The target was a bacterial protein containing a DUF1844 domain. Its binding site combined a largely nonpolar helical surface with two loop regions, one near the N-terminus and one containing a pair of prolines.

Target sequence: MNRPLDLRDLVALLVTQALVALGELPDPRSNQQQMDLDAARLAIDLLDVLEQRTRAARSDEEERILLGSLAELRLAYVRVRDAASSAPQPSEGMRG

The starting design was a 72-residue minibinder that met this site with two helices.

Starting sequence: PTKKETKEFYNFVLESIPNLARIAAVILTSQLKSAIKNGDSDEAIQKVIDDMKGYAKFFKERKKWLKKKLAE

Predicted structure:
């Protein structure tokens, strides 16, 4: 069912971008799953800005979706970051 | 987040797929029209067509993945 576009679709765009960047979904253009923690952080930060700027003009459902999405993505980010920190590294010594 | 909140999140993402697919289709159709109008090479035009196929596959696989998450 195709409902009219609203705030939920802006949230969904950022959520999708974050999930792809976290490596949970393949990139639609390359069809490869690759983790990019900087890109994931960017999407989460933009979603945080969206949450802050919409506080005066959103429904309870929109608020729940915004806050719930941030909570889920922040948790996923930490899990992916911590797993990457535990991974063996080549001896090249690149720190990141 | 609670188990209920996590399922609400996955359901929200699943429900948003039709509108996200429409947005992607508008963008990719515009890219194809520009490539043809600008006289871009056959290879560049084919790349836009391949991107369209890639996004169609992406939304199909995402829908399948989300249904699996909701069934847990």
């Amino acid at each position: 069912m195709n409902r009219p576009l609203d705030l939920r679709d802006l949230v969904a765009l950022l959520v999708t971008q974050a999930l792809v960047a976290l490596g949970e979904l393949p990139d639609p253009r390359s069809n490869q799953q690759q983790m990019d923690l900087d890109a994931a952080r960017l999407a989460i930060d933009l979603l945080d800005v969206l949450e802050q700027r919409t506080r005066a003009a959103r429904s309870d459902e929109e608020e729940r979706i915004l806050l719930g999405s941030l909570a889920e993505l922040r948790l996923a980010y930490v899990r992916v970051r911590d797993a990457a920190s535990s991974a063996p590294q080549p001896s090249e010594g690149m720190r990141g | 987040p609670t188990k209920k909140e996590t399922k609400e999140f996955y359901n929200f993402v699943l429900e948003s797929i039709p509108n996200l697919a429409r947005i992607a289709a508008v963008i990719l159709t515009s890219q194809l029209k520009s490539a043809i109008k600008n006289g871009d090479s056959d290879e560049a035009i084919q790349k836009v067509i391949d991107d369209m196929k890639g996004y169609a596959k992406f939304f199909k696989e995402r829908k399948k993945w989300l249904k699996k998450k909701l069934a847990e």

All structures and outcomes here were predicted by a model, and none was checked by experiment. Each trial applied one or two swaps to the best design so far, called the parent.

## Trial 1: F12Y and R22S

F12Y with R22S was inferior to the parent by the score. In the binder's first helix, F12 had nestled among target R8, V11, A12 and I65, while R22 lay against target N2. The variant could not be placed reliably on the target. A hydroxyl may have been costly in that mostly nonpolar pocket, but the two swaps were not separated.

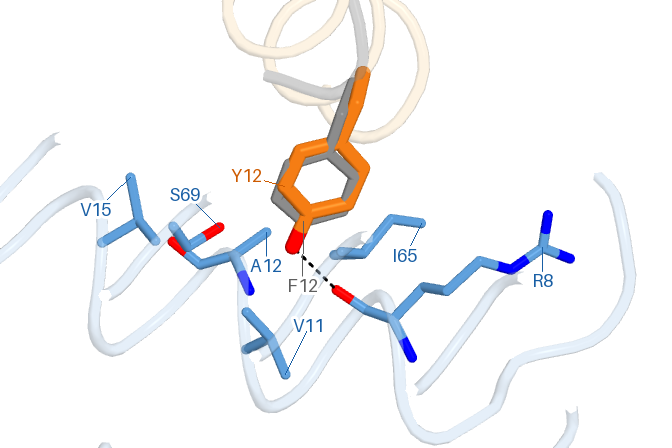
F12Y near target R8, V11, A12 and I65, with the old side chain gray, the new one orange and target residues blue. Dashes in these pictures mark polar contacts in a single prediction; the description keeps to bonds found in a majority of the models.

## Trial 2: N19W and R22H

Combining N19W and R22H gave a far inferior design, with no dependable binding geometry. Binder N19, in the first helix, had touched target L5 and hydrogen-bonded to target D9 and the R3 backbone. A bulky indole probably could not reproduce those bonds, although histidine at 22, beside target N2, may have contributed.

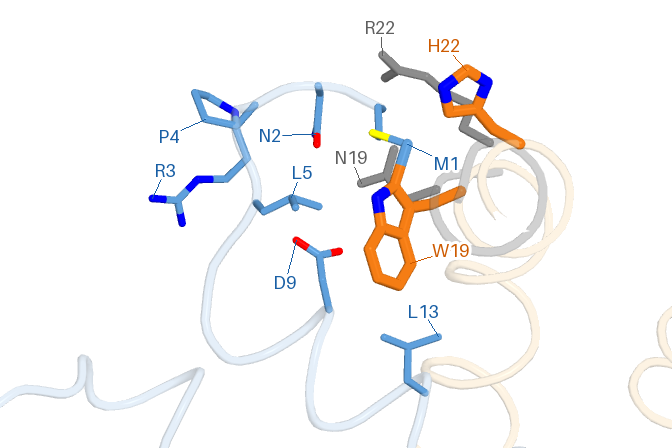
N19W and R22H near target N2, R3, L5 and D9.

## Trial 3: F9H and G54V

The F9H and G54V variant was far inferior by the score, and its placement was uncertain. Binder F9 had rested against target V15, S69 and E72, while G54, in the second helix, only grazed target P28. Histidine's polarity or valine's added bulk could each have disturbed the fit.

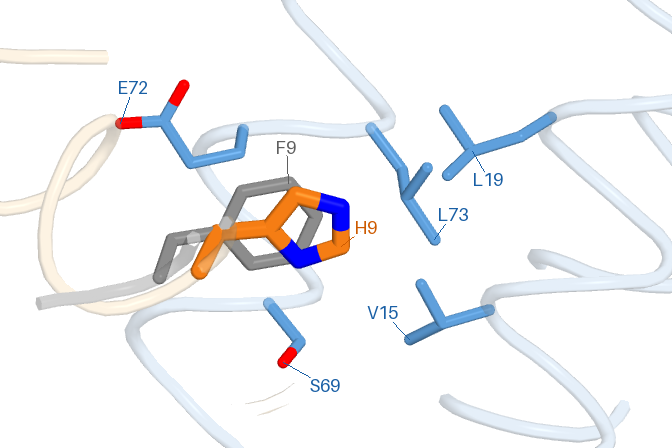
F9H, laid onto the parent's pose, near target V15, S69 and E72.

## Trial 4: E61I

E61I was superior by the score and became the parent. The glutamate, in the binder's second helix, had only brushed target P26 and N31, whereas isoleucine settled against target P28. A nonpolar side chain plausibly suited the proline ring better than a carboxylate did. The gain came even though binder F58 lost contact with target T16, V20 and L25.

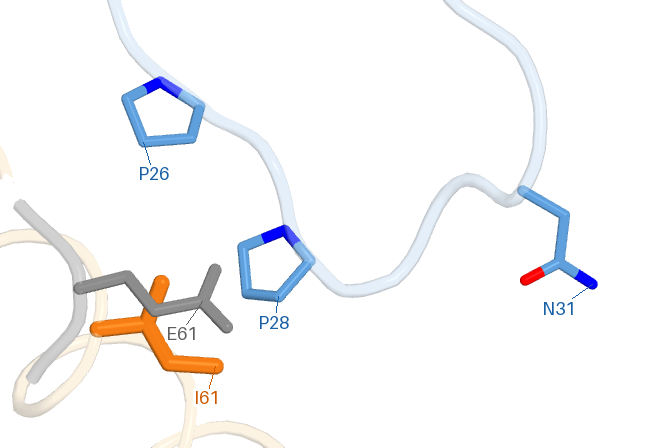
E61I beside target P26, P28 and N31.

## Trial 5: T29N

T29N left the score essentially unchanged, and the parent was kept. Neither side chain at this first-helix position held a lasting contact with the target, so the polar exchange had little to disturb there.

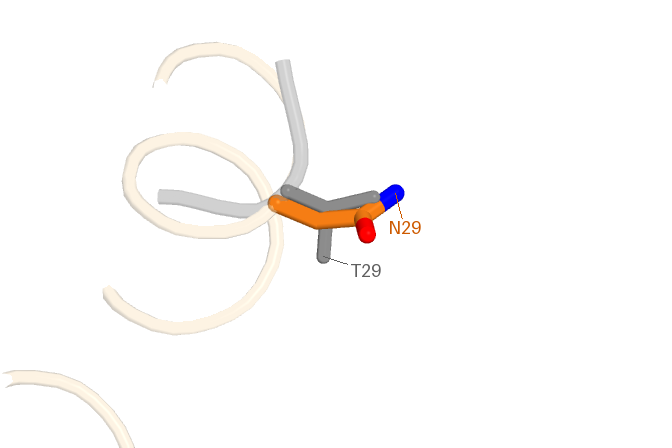
T29N, with no target residue close enough to draw.

## Trial 6: P18L

P18L proved far inferior to the parent and left no trustworthy arrangement of the complex. Binder P18 had scarcely reached target N2, so contacts did not explain the loss. Proline restricts the backbone and may have shaped the first helix in a way the interface needed.

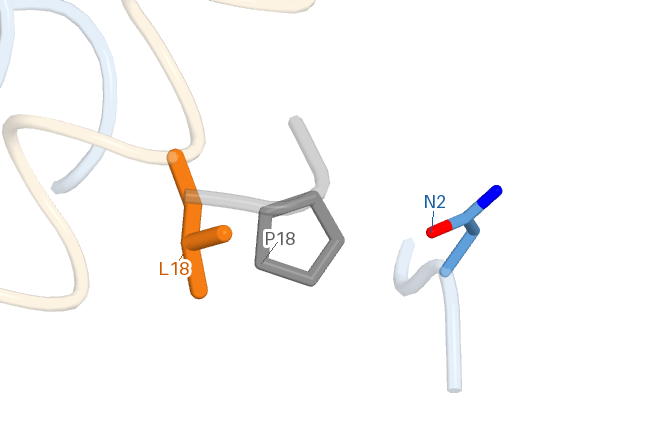
P18L, laid onto the parent's pose, near target N2.

## Trial 7: Y10I and F58Y

Y10I with F58Y scored level with the parent and was not retained. In the binder's first helix, isoleucine gave up Y10's faint contact with target E24, and V13 gained one with target L19. Tyrosine at binder position 58 kept the phenylalanine's contacts with target D27 and P28 and added a hydrogen bond to target N31, without net benefit for the pair.

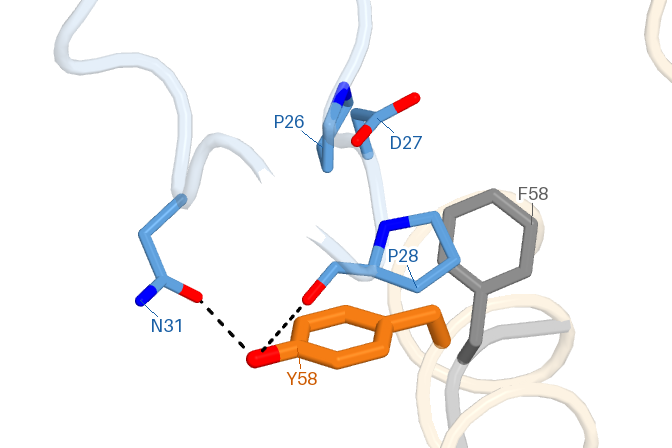
F58Y beside target P26, D27, P28 and N31.

## Trial 8: R22M and D51E

The score was about the same with R22M and D51E, so the parent stood. Methionine lay against target L5, where binder R22 had only skimmed target N2, R3 and L5. In the second helix, binder D51 had formed a salt bridge with target R29, which the longer glutamate hardly reached.

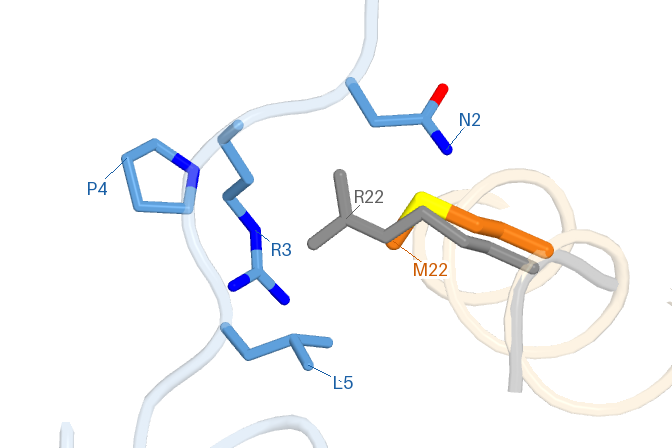
R22M near target N2, R3, P4 and L5.

## Trial 9: K67E

K67E was comparable to the parent and was set aside. Neither residue at this second-helix position engaged the target steadily, which probably explained why reversing the charge mattered so little. Elsewhere, binder V13 picked up a contact with target L19.

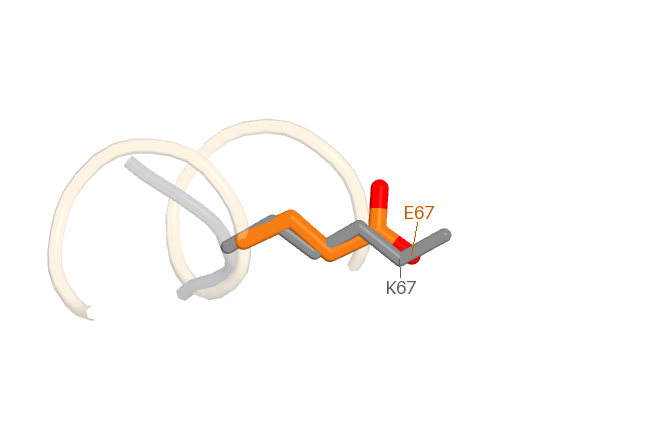
K67E, with no target residue within drawing range.

## Trial 10: L20A

L20A made no appreciable difference to the score and was not adopted. Binder L20, in the first helix, had covered target A12 and L13, while the short alanine held neither. Binder I61 gained a contact with target P26. The leucine's packing therefore appeared dispensable in this parent.

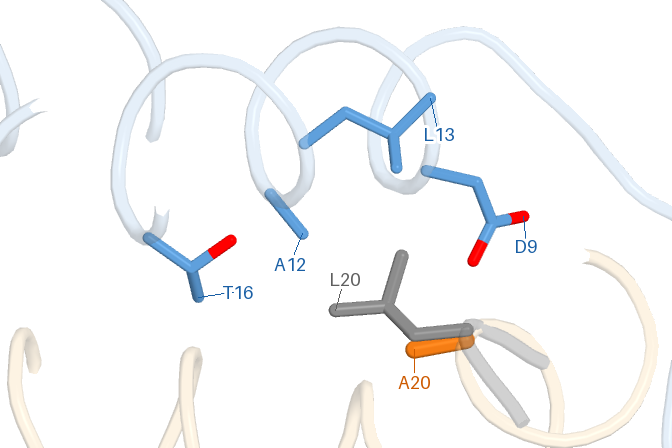
L20A facing target D9, A12, L13 and T16.

## Trial 11: P18T and L20G

Together, P18T and L20G were far inferior by the score, and no convincing complex emerged. The swaps removed the binder's proline near target N2 and its leucine over target A12 and L13. Since alanine had been tolerated at 20, the missing leucine contacts seemed an insufficient cause. Loss of the proline, glycine's tendency to loosen helices, or both may have been responsible.

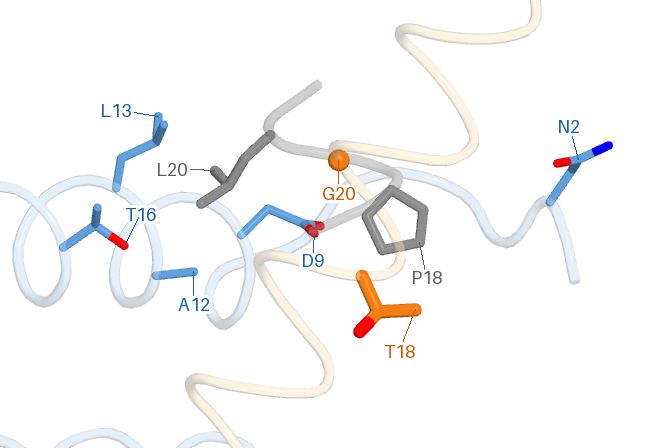
L20G and P18T near target N2, A12 and L13.

## Trial 12: D51E

D51E alone was on a par with the parent, which stayed in place. Glutamate kept the binder's negative charge but lost the salt bridge to target R29, suggesting that this ion pair contributed little.

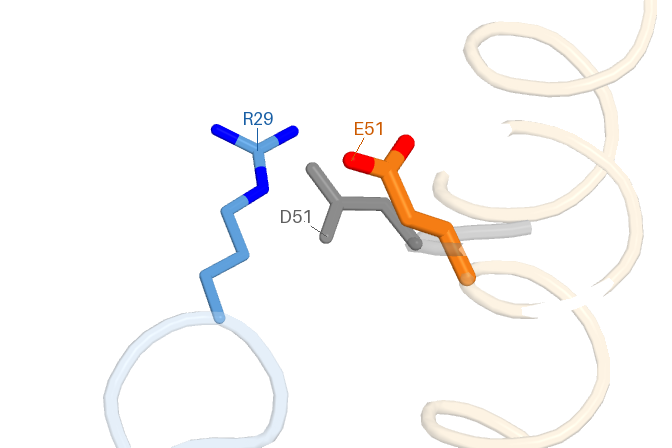
D51E near target R29.

## Trial 13: R22Q

With R22Q the score hardly moved, and the swap was dropped. Glutamine replaced the arginine's glancing contacts with a hydrogen bond to target N2, and binder N19 also bonded to that residue. Extra hydrogen bonds at this probably exposed edge may have offered little over bonds to water.

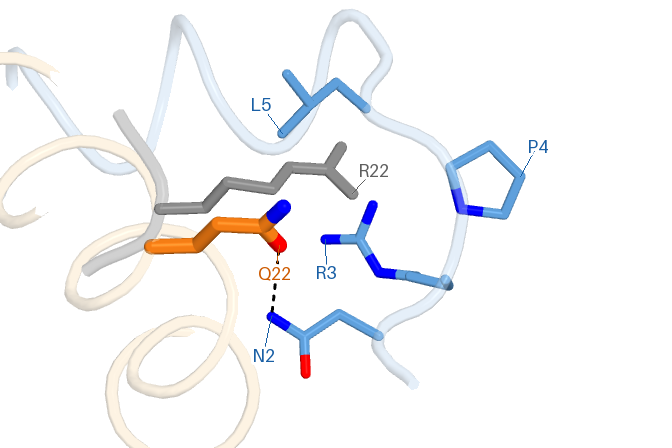
R22Q beside target N2, R3, P4 and L5.

## Trial 14: E8W and P18S

E8W with P18S was inferior to the parent. In the binder's first helix, tryptophan traded E8's salt bridge with target R64 for packing against target R64 and I65, and serine lost the slight touch on target N2. The hydrogen bond to the target's R3 backbone passed from binder N19 to R22. The decline fitted a structural role for P18, though the tryptophan's share was unknown.

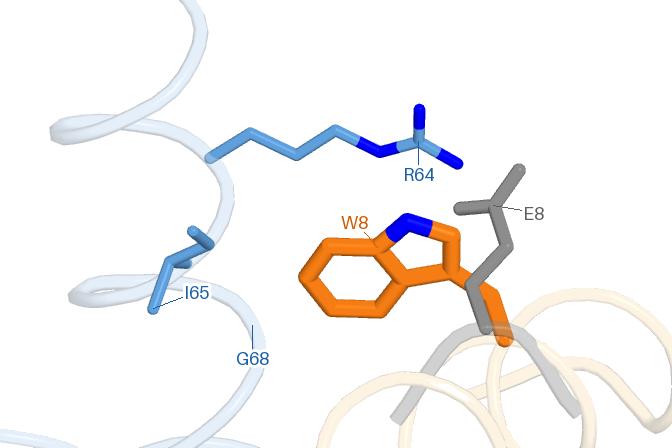
E8W beside target R64, I65 and G68.

## Trial 15: I27Q and F58M

By the score, I27Q with F58M was far superior, and both swaps were carried forward. Position 27, in the binder's first helix, had no lasting target contact before or after. At 58, methionine lay against target P28 and R29, where phenylalanine had met D27 and P28. Binder R62 gained a salt bridge to target D27, Y55 a hydrogen bond to target R29, and V13 a contact with target L19. Flexible methionine may have let the loop seat better, or glutamine may have helped the binder's fold; neither was tried alone.

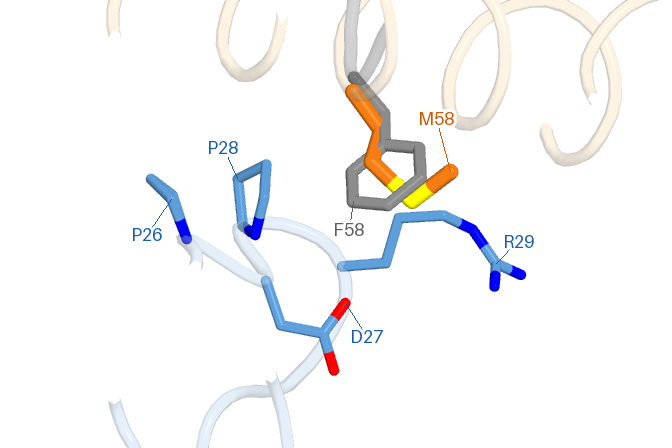
F58M beside target P26, D27, P28 and R29.

## Trial 16: M58F and R62F

M58F with R62F was superior by the score, and the pair was kept. The restored binder F58 spread across target T16, V20, L25, P26 and P28. Binder R62 had touched target L25, hydrogen-bonded to the P26 backbone and paired with D27; its replacement instead lay against target T16, L19 and L25. The two rings plausibly buried this largely nonpolar patch together.

Binder I23, D51 and Y55 also gained packing against target L13, R29 and P28, respectively. Binder T6 lost a backbone hydrogen bond to target E72, and F9 lost contact with target L19 and L73.

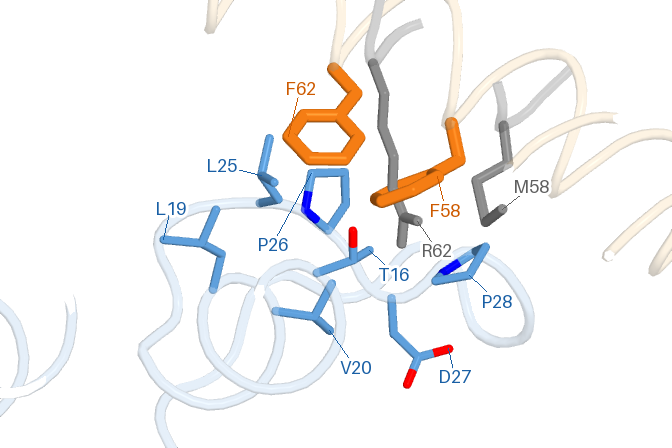
M58F and R62F against target T16, L19, V20, L25, P26 and P28.

## The resulting design

The design from trial 16 was the best overall. It carried I27Q, E61I and R62F, was far superior to the start by the score, and had a confidently predicted interface.

Final sequence: PTKKETKEFYNFVLESIPNLARIAAVQLTSQLKSAIKNGDSDEAIQKVIDDMKGYAKFFKIFKKWLKKKLAE

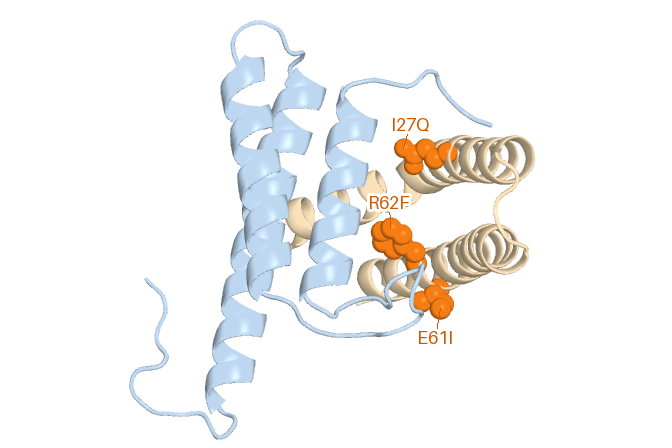
The whole final complex, with the target pale blue, the binder pale orange and side chains that differ from the start as orange spheres.

## What the target wanted

The predictions favored a nonpolar face on the binder's second helix: aromatic rings at 58 and 62 and isoleucine at 61, covering target T16, L19, V20, L25, P26 and P28. Binder Y55 and W65 extended this face but were never varied. Methionine also served at 58 in a design with R62 and Q27.

On the first helix, they favored keeping F9 against target V15, S69 and E72, F12 against target V11, A12 and I65, and the small amide of N19 for bonds to target R3 and D9. More polar rings at 9 or 12 and tryptophan at 19 appeared best avoided, though each was tried only with another swap. Every variant lacking binder P18 was inferior, so the predictions also favored that proline, and cautioned against glycine at 20. Added hydrogen bonds around the rim and conservative or surface swaps at binder positions 29, 51 and 67 brought no predicted gain.